The target is a DUF1798 family protein from Bacillaceae.

Target sequence: MNEERRLRLVHLTEELRRLNKEAETIYIEQVKEDDQYEADFFNVVKPFAEKVDKVRAEWLPLALLFVQEEKPLYLHPSQLQQTEENLEIVAIKSFYKATGKKRQMETFKSVEYVLQQLYRALQNKMTD

Starting minibinder sequence: MTPKQKAEIEEIKKMVAKILKAIKEGKATATDLIAYITHAESYLADLKSFPEEDAVIEAKKALRELIAYSERERAKF

Backbone model:
Amino acid sequence: MNEERRLRLVHLTEELRRLNKEAETIYIEQVKEDDQYEADFFNVVKPFAEKVDKVRAEWLPLALLFVQEEKPLYLHPSQLQQTEENLEIVAIKSFYKATGKKRQMETFKSVEYVLQQLYRALQNKMTD
Amino acid sequence: MTPKQKAEIEEIKKMVAKILKAIKEGKATATDLIAYITHAESYLADLKSFPEEDAVIEAKKALRELIAYSERERAKF
Repeated sequence: MNEERRLRLVHLTEELRRLNKEAETIYIEQVKEDDQYEADFFNVVKPFAEKVDKVRAEWLPLALLFVQEEKPLYLHPSQLQQTEENLEIVAIKSFYKATGKKRQMETFKSVEYVLQQLYRALQNKMTD
Repeated sequence: MTPKQKAEIEEIKKMVAKILKAIKEGKATATDLIAYITHAESYLADLKSFPEEDAVIEAKKALRELIAYSERERAKF
């Protein structure tokens, strides 16, 4: 993987970590905390989901290329694929009171774990 | 219905019309269709507590039809 693609993957990974944390914060502090919360679909949910969709769509091919070519420890292509799918869930279901808290919190943590491991692997390879 | 419930019924009608237009114009991505389904299901959950007036029955029907349409369109992806 050339340096330009590697730097782009670092940026996209950082952005997905931020978006995942933003969704978690919204879910905990706005959605689950306010009994009267109503999702603003067209002005909030849809734009957020579109933003995540755009970033994850570019991220996945680059992340797969990195893991397949450079084979970092503790990362497997199936984890990247699952994380990309989980980001779709995070981007939408975090806005709804009916979304079960235990499973949704586990999803946020799983996404963060994989993105953090990828970020660390990218930083280690960059210093080599 | 309360004024808040009547306002939610009007919001549902507006949302359904806007979503149907987007799907028919070919502007809905696979992610959009999942979001449409999720939002419509949330409205159906809200409507469980509404009185069974004609407007509420009609809104539930429209939401169920929207979910089914969105699922069929999503299956094409």

Nothing here was measured in an experiment; all structures and binding effects are computational predictions.

The isoleucine 19 to phenylalanine variant was predicted to be a far stronger binder than the starting design. On the binder's first helix, Ile19 had rested against target Phe42, whereas the new ring reached both Phe41 and Phe42. An aromatic side chain probably covered this greasy pair more fully. Elsewhere, binder Arg74 gained a salt bridge to target Glu88, and binder Glu8 no longer sat near the like charge of target Glu38. This variant became the incumbent.

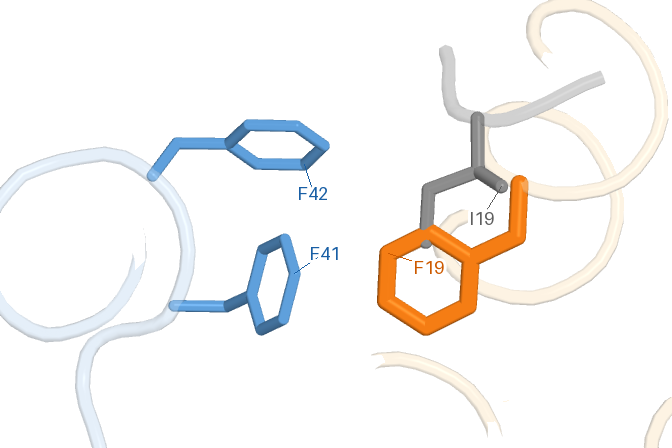
Isoleucine 19 to phenylalanine, with the old side chain in gray, the new one in orange, and target Phe41 and Phe42 in blue. The close-ups each come from a single predicted structure, whose polar contacts are dashed; the description keeps to bonds found in a majority of the models.

For glutamate 11 to aspartate, the modelled interface was about as good as the incumbent's. Glu11, on the first helix, had been close to target Glu38, and the shorter aspartate made no lasting contact. Separating these negative charges brought no evident benefit, so Glu11 stayed.

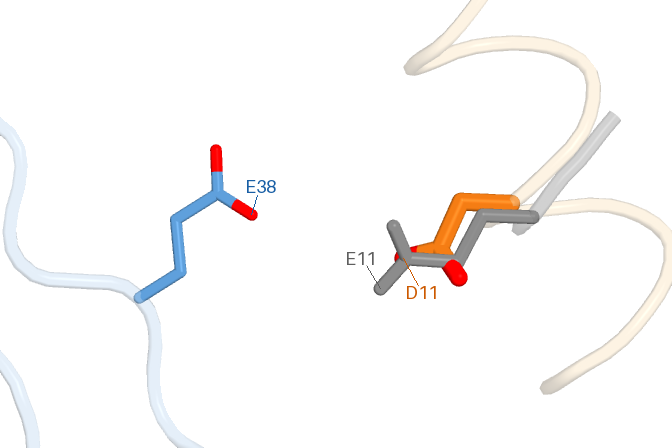
Glutamate 11 to aspartate, shown with target Glu38.

With alanine 35 to lysine, predicted binding came out far weaker than for the incumbent. Ala35, on the second helix, had nestled against target Phe41 and Ile92. Lysine kept only Phe41, the binder shifted, and its Met15 and Lys18 came away from target Phe42. A charge was probably hard to accommodate in this nonpolar spot.

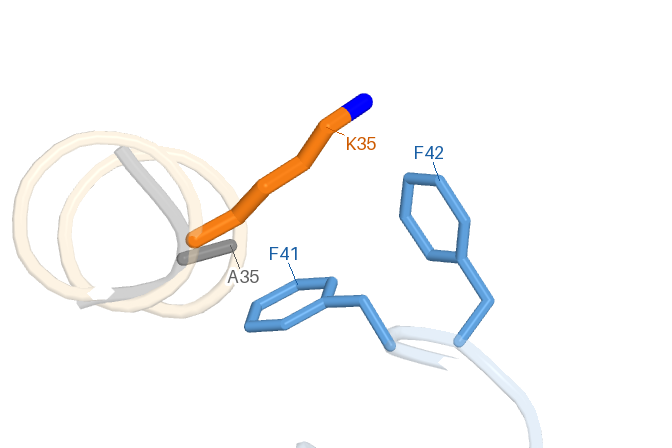
Alanine 35 to lysine near target Phe41 and Phe42, with the old binder laid onto the new pose.

The serine 42 to glutamine variant was predicted to bind more strongly than the incumbent. Ser42, on the second helix, had touched only target Tyr96. Glutamine kept that contact, reached target Ala98, and hydrogen-bonded to the backbone of Lys97 and Ala98. Its extra length apparently brought an amide within reach of the loop's free backbone groups. Meanwhile, binder Glu8 replaced Glu11 near target Glu38. The mutation was carried forward alongside Phe19.

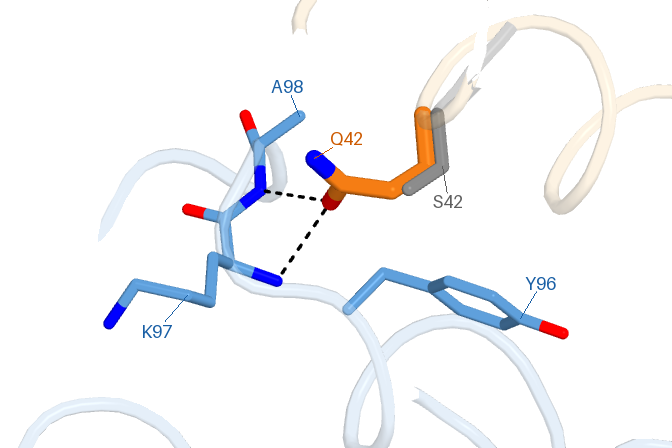
Serine 42 to glutamine beside target Tyr96, Lys97 and Ala98.

The interface computed for threonine 31 to tyrosine was far worse than the incumbent's. Near the start of the second helix, Thr31 had hydrogen-bonded to target Asp53, Arg56 and Glu88. The variant could not be placed reliably on the target, so its contacts were unknown, but a large ring may have been a poor fit among those charged residues.

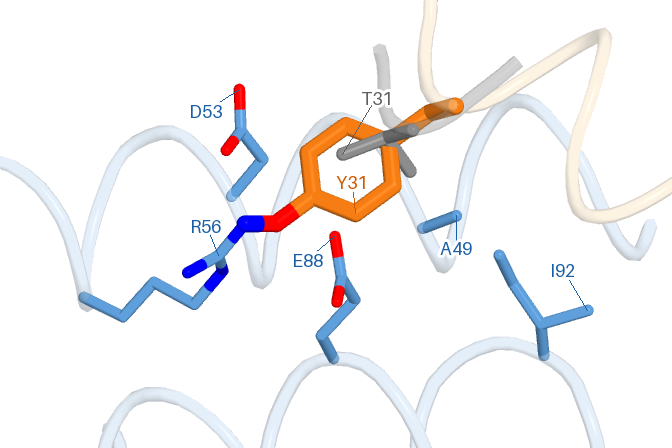
Threonine 31 to tyrosine, with target Ala49, Asp53, Arg56, Glu88 and Ile92.

With alanine 35 to methionine, predicted binding came out about equal to the incumbent's. Methionine kept alanine's contacts with target Phe41 and Ile92 and added Val45, Lys46 and Ala49. However, binder Phe19 lost target Phe42, and binder Thr31 lost its packing against Asp53 and its hydrogen bond to Arg56. The gains and losses may have cancelled, and Ala35 stayed.

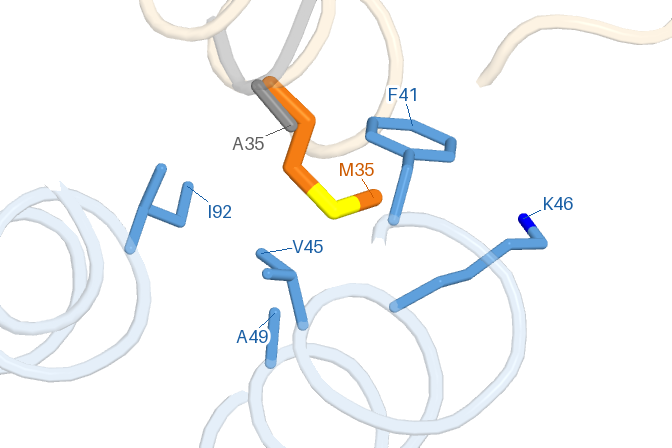
Alanine 35 to methionine among target Phe41, Val45, Lys46, Ala49 and Ile92.

The glutamine 42 to tyrosine variant was predicted to be a far weaker binder than the incumbent. Glutamine had lain against target Tyr96 and Ala98 and bonded to that loop's backbone, but tyrosine yielded no trustworthy bound arrangement. A rigid ring probably could not follow the loop as a slim, flexible side chain did.

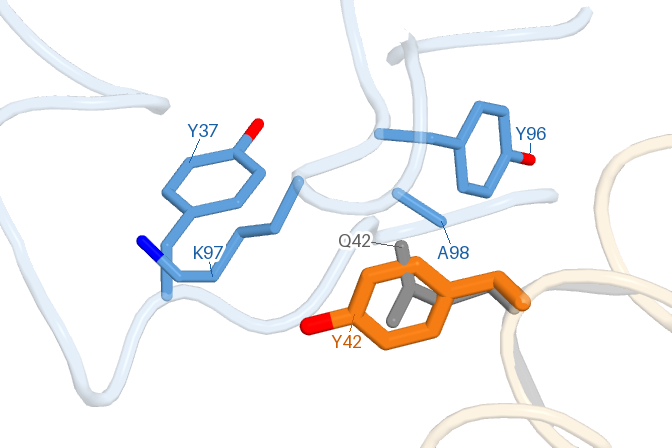
Glutamine 42 to tyrosine, laid onto the earlier design's pose, with target Tyr37, Tyr96, Lys97 and Ala98.

For phenylalanine 19 to valine, the modelled interface fell far below the incumbent's. Where the ring had engaged target Phe41 and Phe42, valine only grazed Phe42. Binder Met15 also lost both rings, and binder Arg74 lost its salt bridge to target Glu88. Taken with the original isoleucine, this suggested that position 19 needed reach as well as hydrophobicity.

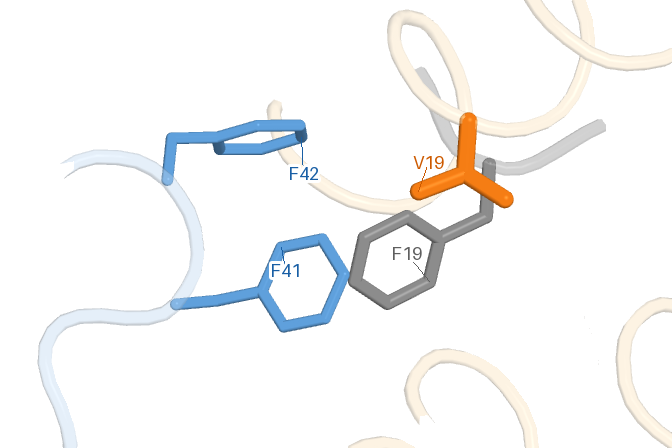
Phenylalanine 19 to valine opposite target Phe41 and Phe42.

With aspartate 46 to glutamate, predicted binding came out far weaker than for the incumbent. Asp46, on the binder's second helix, had no persistent contact with the target, yet lengthening it by one carbon left the binder's placement uncertain. The contacts did not explain this result.

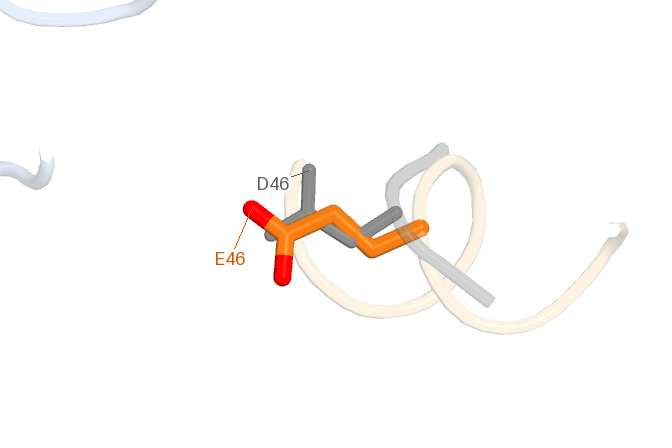
Aspartate 46 to glutamate, with no target residue near enough to draw.

The glutamine 42 to leucine variant was expected to bind far more weakly than the incumbent, and it had no dependable position on the target. Leucine's side chain cannot make glutamine's hydrogen bonds to the backbone of target Lys97 and Ala98. Serine had docked without them, though, so nonpolar bulk beside a polar backbone may have been the greater problem, as with tyrosine.

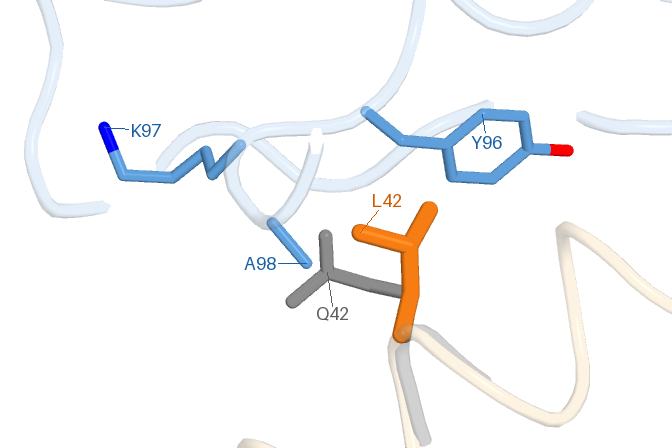
Glutamine 42 to leucine, laid onto the earlier design's pose, beside target Tyr96, Lys97 and Ala98.

Alanine 35 to lysine, tried now with Gln42 in the binder, gave a far worse predicted interface than the incumbent's. This time no convincing complex emerged to replace the one in which alanine met target Phe41 and Ile92. Since the similarly long methionine had been tolerated, charge seemed a likelier cause than size.

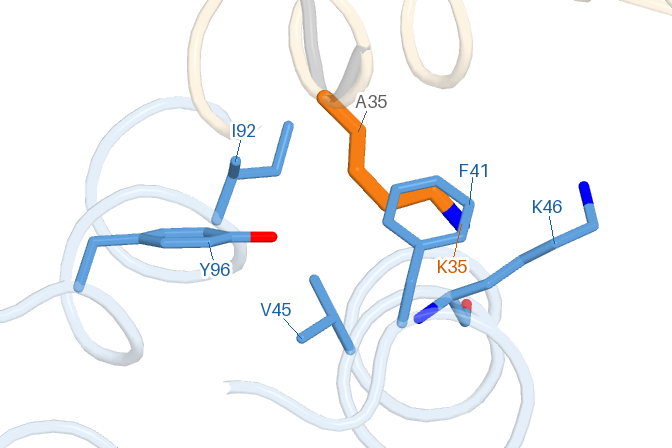
Alanine 35 to lysine, laid onto the earlier design's pose, with target Phe41, Val45, Lys46, Ile92 and Tyr96.

With alanine 30 to lysine, computed binding came out level with the incumbent's. Both residues, on the second helix, merely brushed target Glu88, so the added positive charge made no salt bridge. Binder Thr31 lost its hydrogen bonds to target Arg56 and Glu88, and binder Arg74 lost its salt bridge, at no apparent net cost. Ala30 stayed.

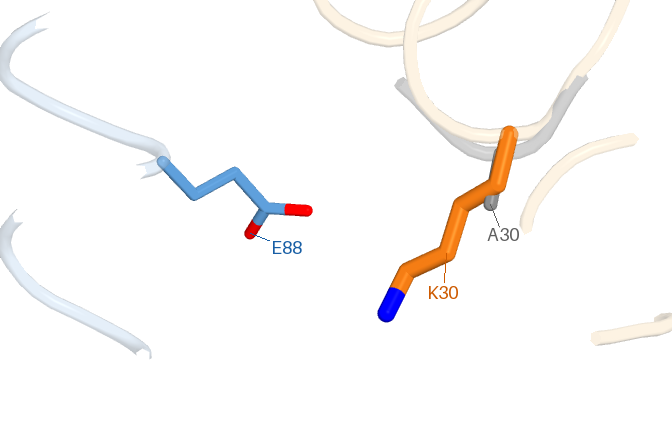
Alanine 30 to lysine near target Glu88.

The aspartate 46 to isoleucine variant was predicted to be a far weaker binder than the incumbent. Neither residue held a contact with the target. Farther off, binder Thr31 gained target Ala49 but lost its hydrogen bonds to Arg56 and Glu88, and binder His39 came off target Phe41. The effect looked indirect, and its cause remained unclear.

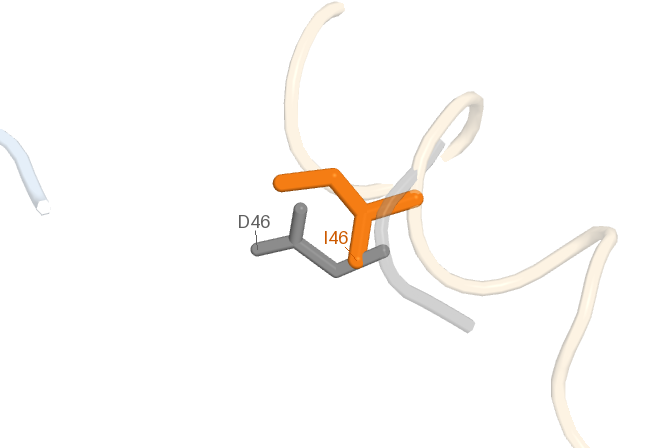
Aspartate 46 to isoleucine, with no target residue within drawing range.

For arginine 74 to alanine, the modelled interface roughly matched the incumbent's. The mutation removed the salt bridge from the binder's third helix to target Glu88, and binder Thr31 also lost its hold on target Asp53. The bridge apparently contributed little, as is common when water competes for charged groups. With nothing gained, Arg74 stayed.

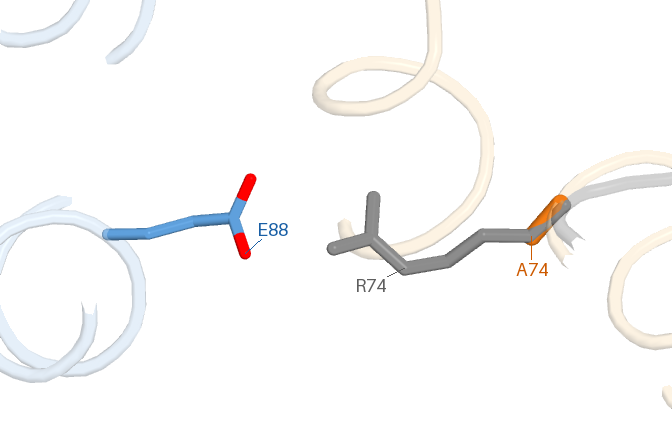
Arginine 74 to alanine, shown with target Glu88.

With threonine 31 to tryptophan, predicted binding came out far weaker than for the incumbent. Threonine had fitted among target Asp53, Arg56 and Glu88, while the tryptophan variant found no reliable docking position. Like tyrosine, it probably brought too much bulk to a site suited to a small polar residue.

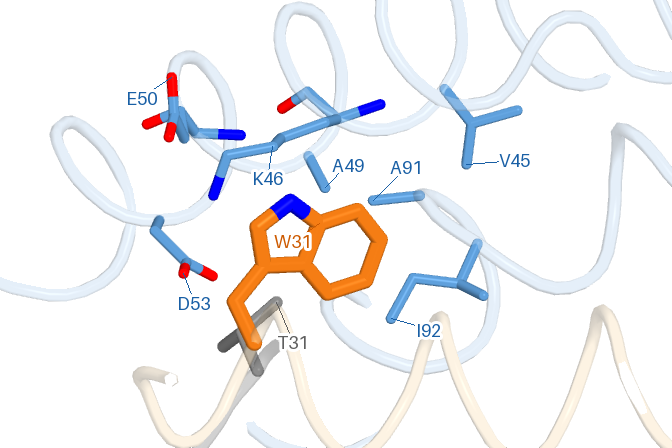
Threonine 31 to tryptophan, laid onto the earlier design's pose, with target residues including Lys46, Ala49, Asp53 and Ile92.

The isoleucine 34 to phenylalanine variant was predicted to be a stronger binder than the incumbent. In the incumbent, Ile34 on the second helix touched only target Ile92. Phenylalanine spread across Glu88, Ile89, Ile92 and Lys93 with no contacts lost elsewhere. The broad ring likely suited a helical surface formed by the isoleucines and the carbon stems of their charged neighbours. Phe34 joined Phe19 and Gln42 in the new incumbent.

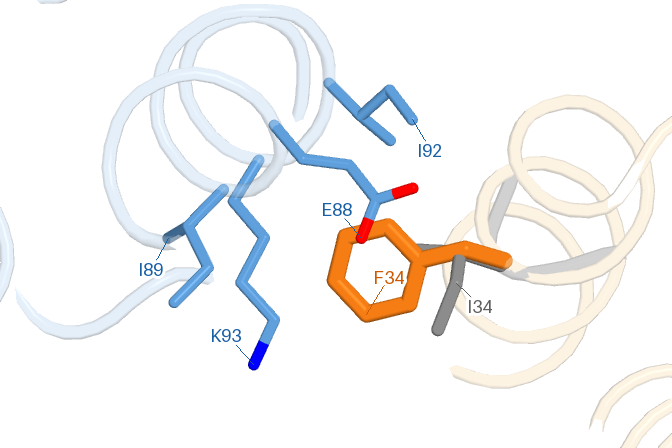
Isoleucine 34 to phenylalanine against target Glu88, Ile89, Ile92 and Lys93.

The interface predicted for histidine 39 to proline was far worse than the incumbent's. Binder His39 had sat among target Ala39, Phe41 and Tyr96 and hydrogen-bonded to Tyr96. With proline, how the proteins met was unresolved. Proline lacks the backbone amide hydrogen that a helix relies on, so it may have distorted the second helix as well as removing those contacts.

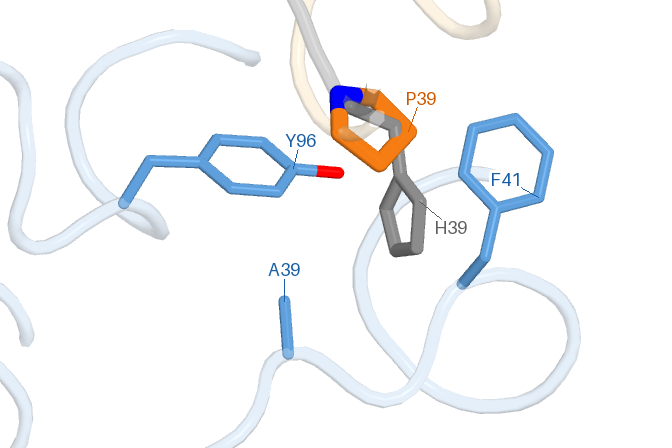
Histidine 39 to proline, laid onto the earlier design's pose, with target Ala39, Phe41 and Tyr96.

With histidine 39 to leucine, computed binding came out far weaker than for the incumbent. Leucine still touched target Tyr96 but gave up the hydrogen bond and the contacts with Ala39 and Phe41. Binder Met15 also lost target Phe41, and binder Thr38 lost target Lys93. Because leucine is comfortable in helices, histidine's flat, polar ring itself seemed to matter.

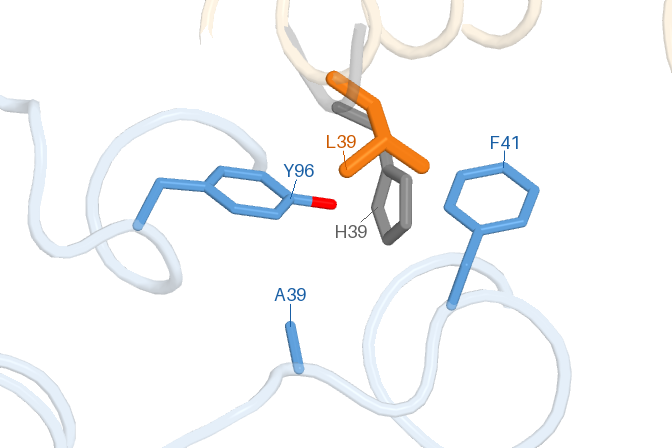
Histidine 39 to leucine among target Ala39, Phe41 and Tyr96.

The threonine 31 to tyrosine variant, made this time with Phe34 in the binder, was predicted to bind far more weakly than the incumbent. Here tyrosine could be placed: it hydrogen-bonded to the backbone of target Ala49 and pressed against Ala49, Asp53, Arg56, Glu88 and Ile92. Threonine's hydrogen bonds were all gone. Other variants had tolerated losing some of them, so the likely trouble was replacing the whole set with a bulky ring.

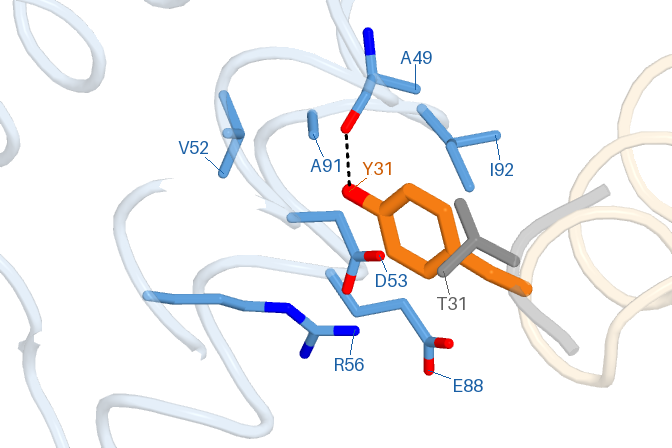
Threonine 31 to tyrosine, with target residues including Ala49, Asp53, Arg56, Glu88 and Ile92.

The best design overall combined isoleucine 19 to phenylalanine, isoleucine 34 to phenylalanine and serine 42 to glutamine. It was predicted to bind far more strongly than the starting design, and its interface was modelled with confidence.

Final sequence: MTPKQKAEIEEIKKMVAKFLKAIKEGKATATDLFAYITHAEQYLADLKSFPEEDAVIEAKKALRELIAYSERERAKF

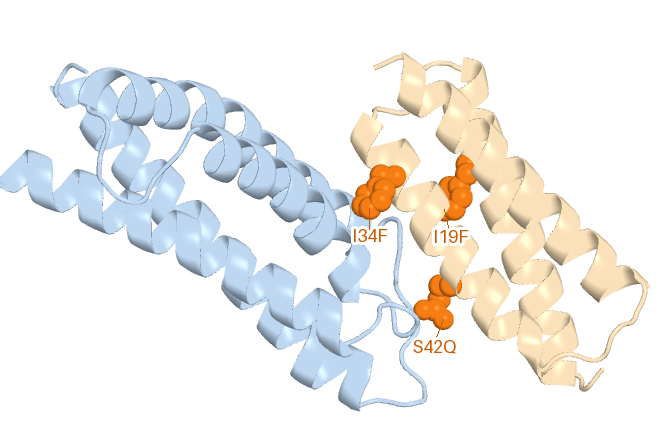
The whole final complex, with the target in pale blue, the binder in pale orange, and the side chains that differ from the start as orange spheres.

Taken together, the predictions favored a binder that laid its second helix along the target and used its first to cover target Phe41 and Phe42. They preferred phenylalanine to smaller branched side chains at binder position 19, next to Met15, and again at position 34, over target Ile89 and Ile92. Binder position 35 suited an uncharged, nonpolar residue, with alanine doing as well as methionine.

The polar positions were particular about shape. The predictions favored a small threonine at binder position 31 among target Asp53, Arg56 and Glu88, histidine at 39 against target Phe41 and Tyr96, and glutamine at 42 to reach the backbone of target Lys97 and Ala98. The mutations tried at binder positions 11, 30 and 74 made little difference. What the predictions argued against in the binder was valine at 19, large rings at 31, lysine at 35, proline or leucine at 39, and tyrosine or leucine at 42. They also favored leaving binder Asp46 alone, although it had no stable partner on the target.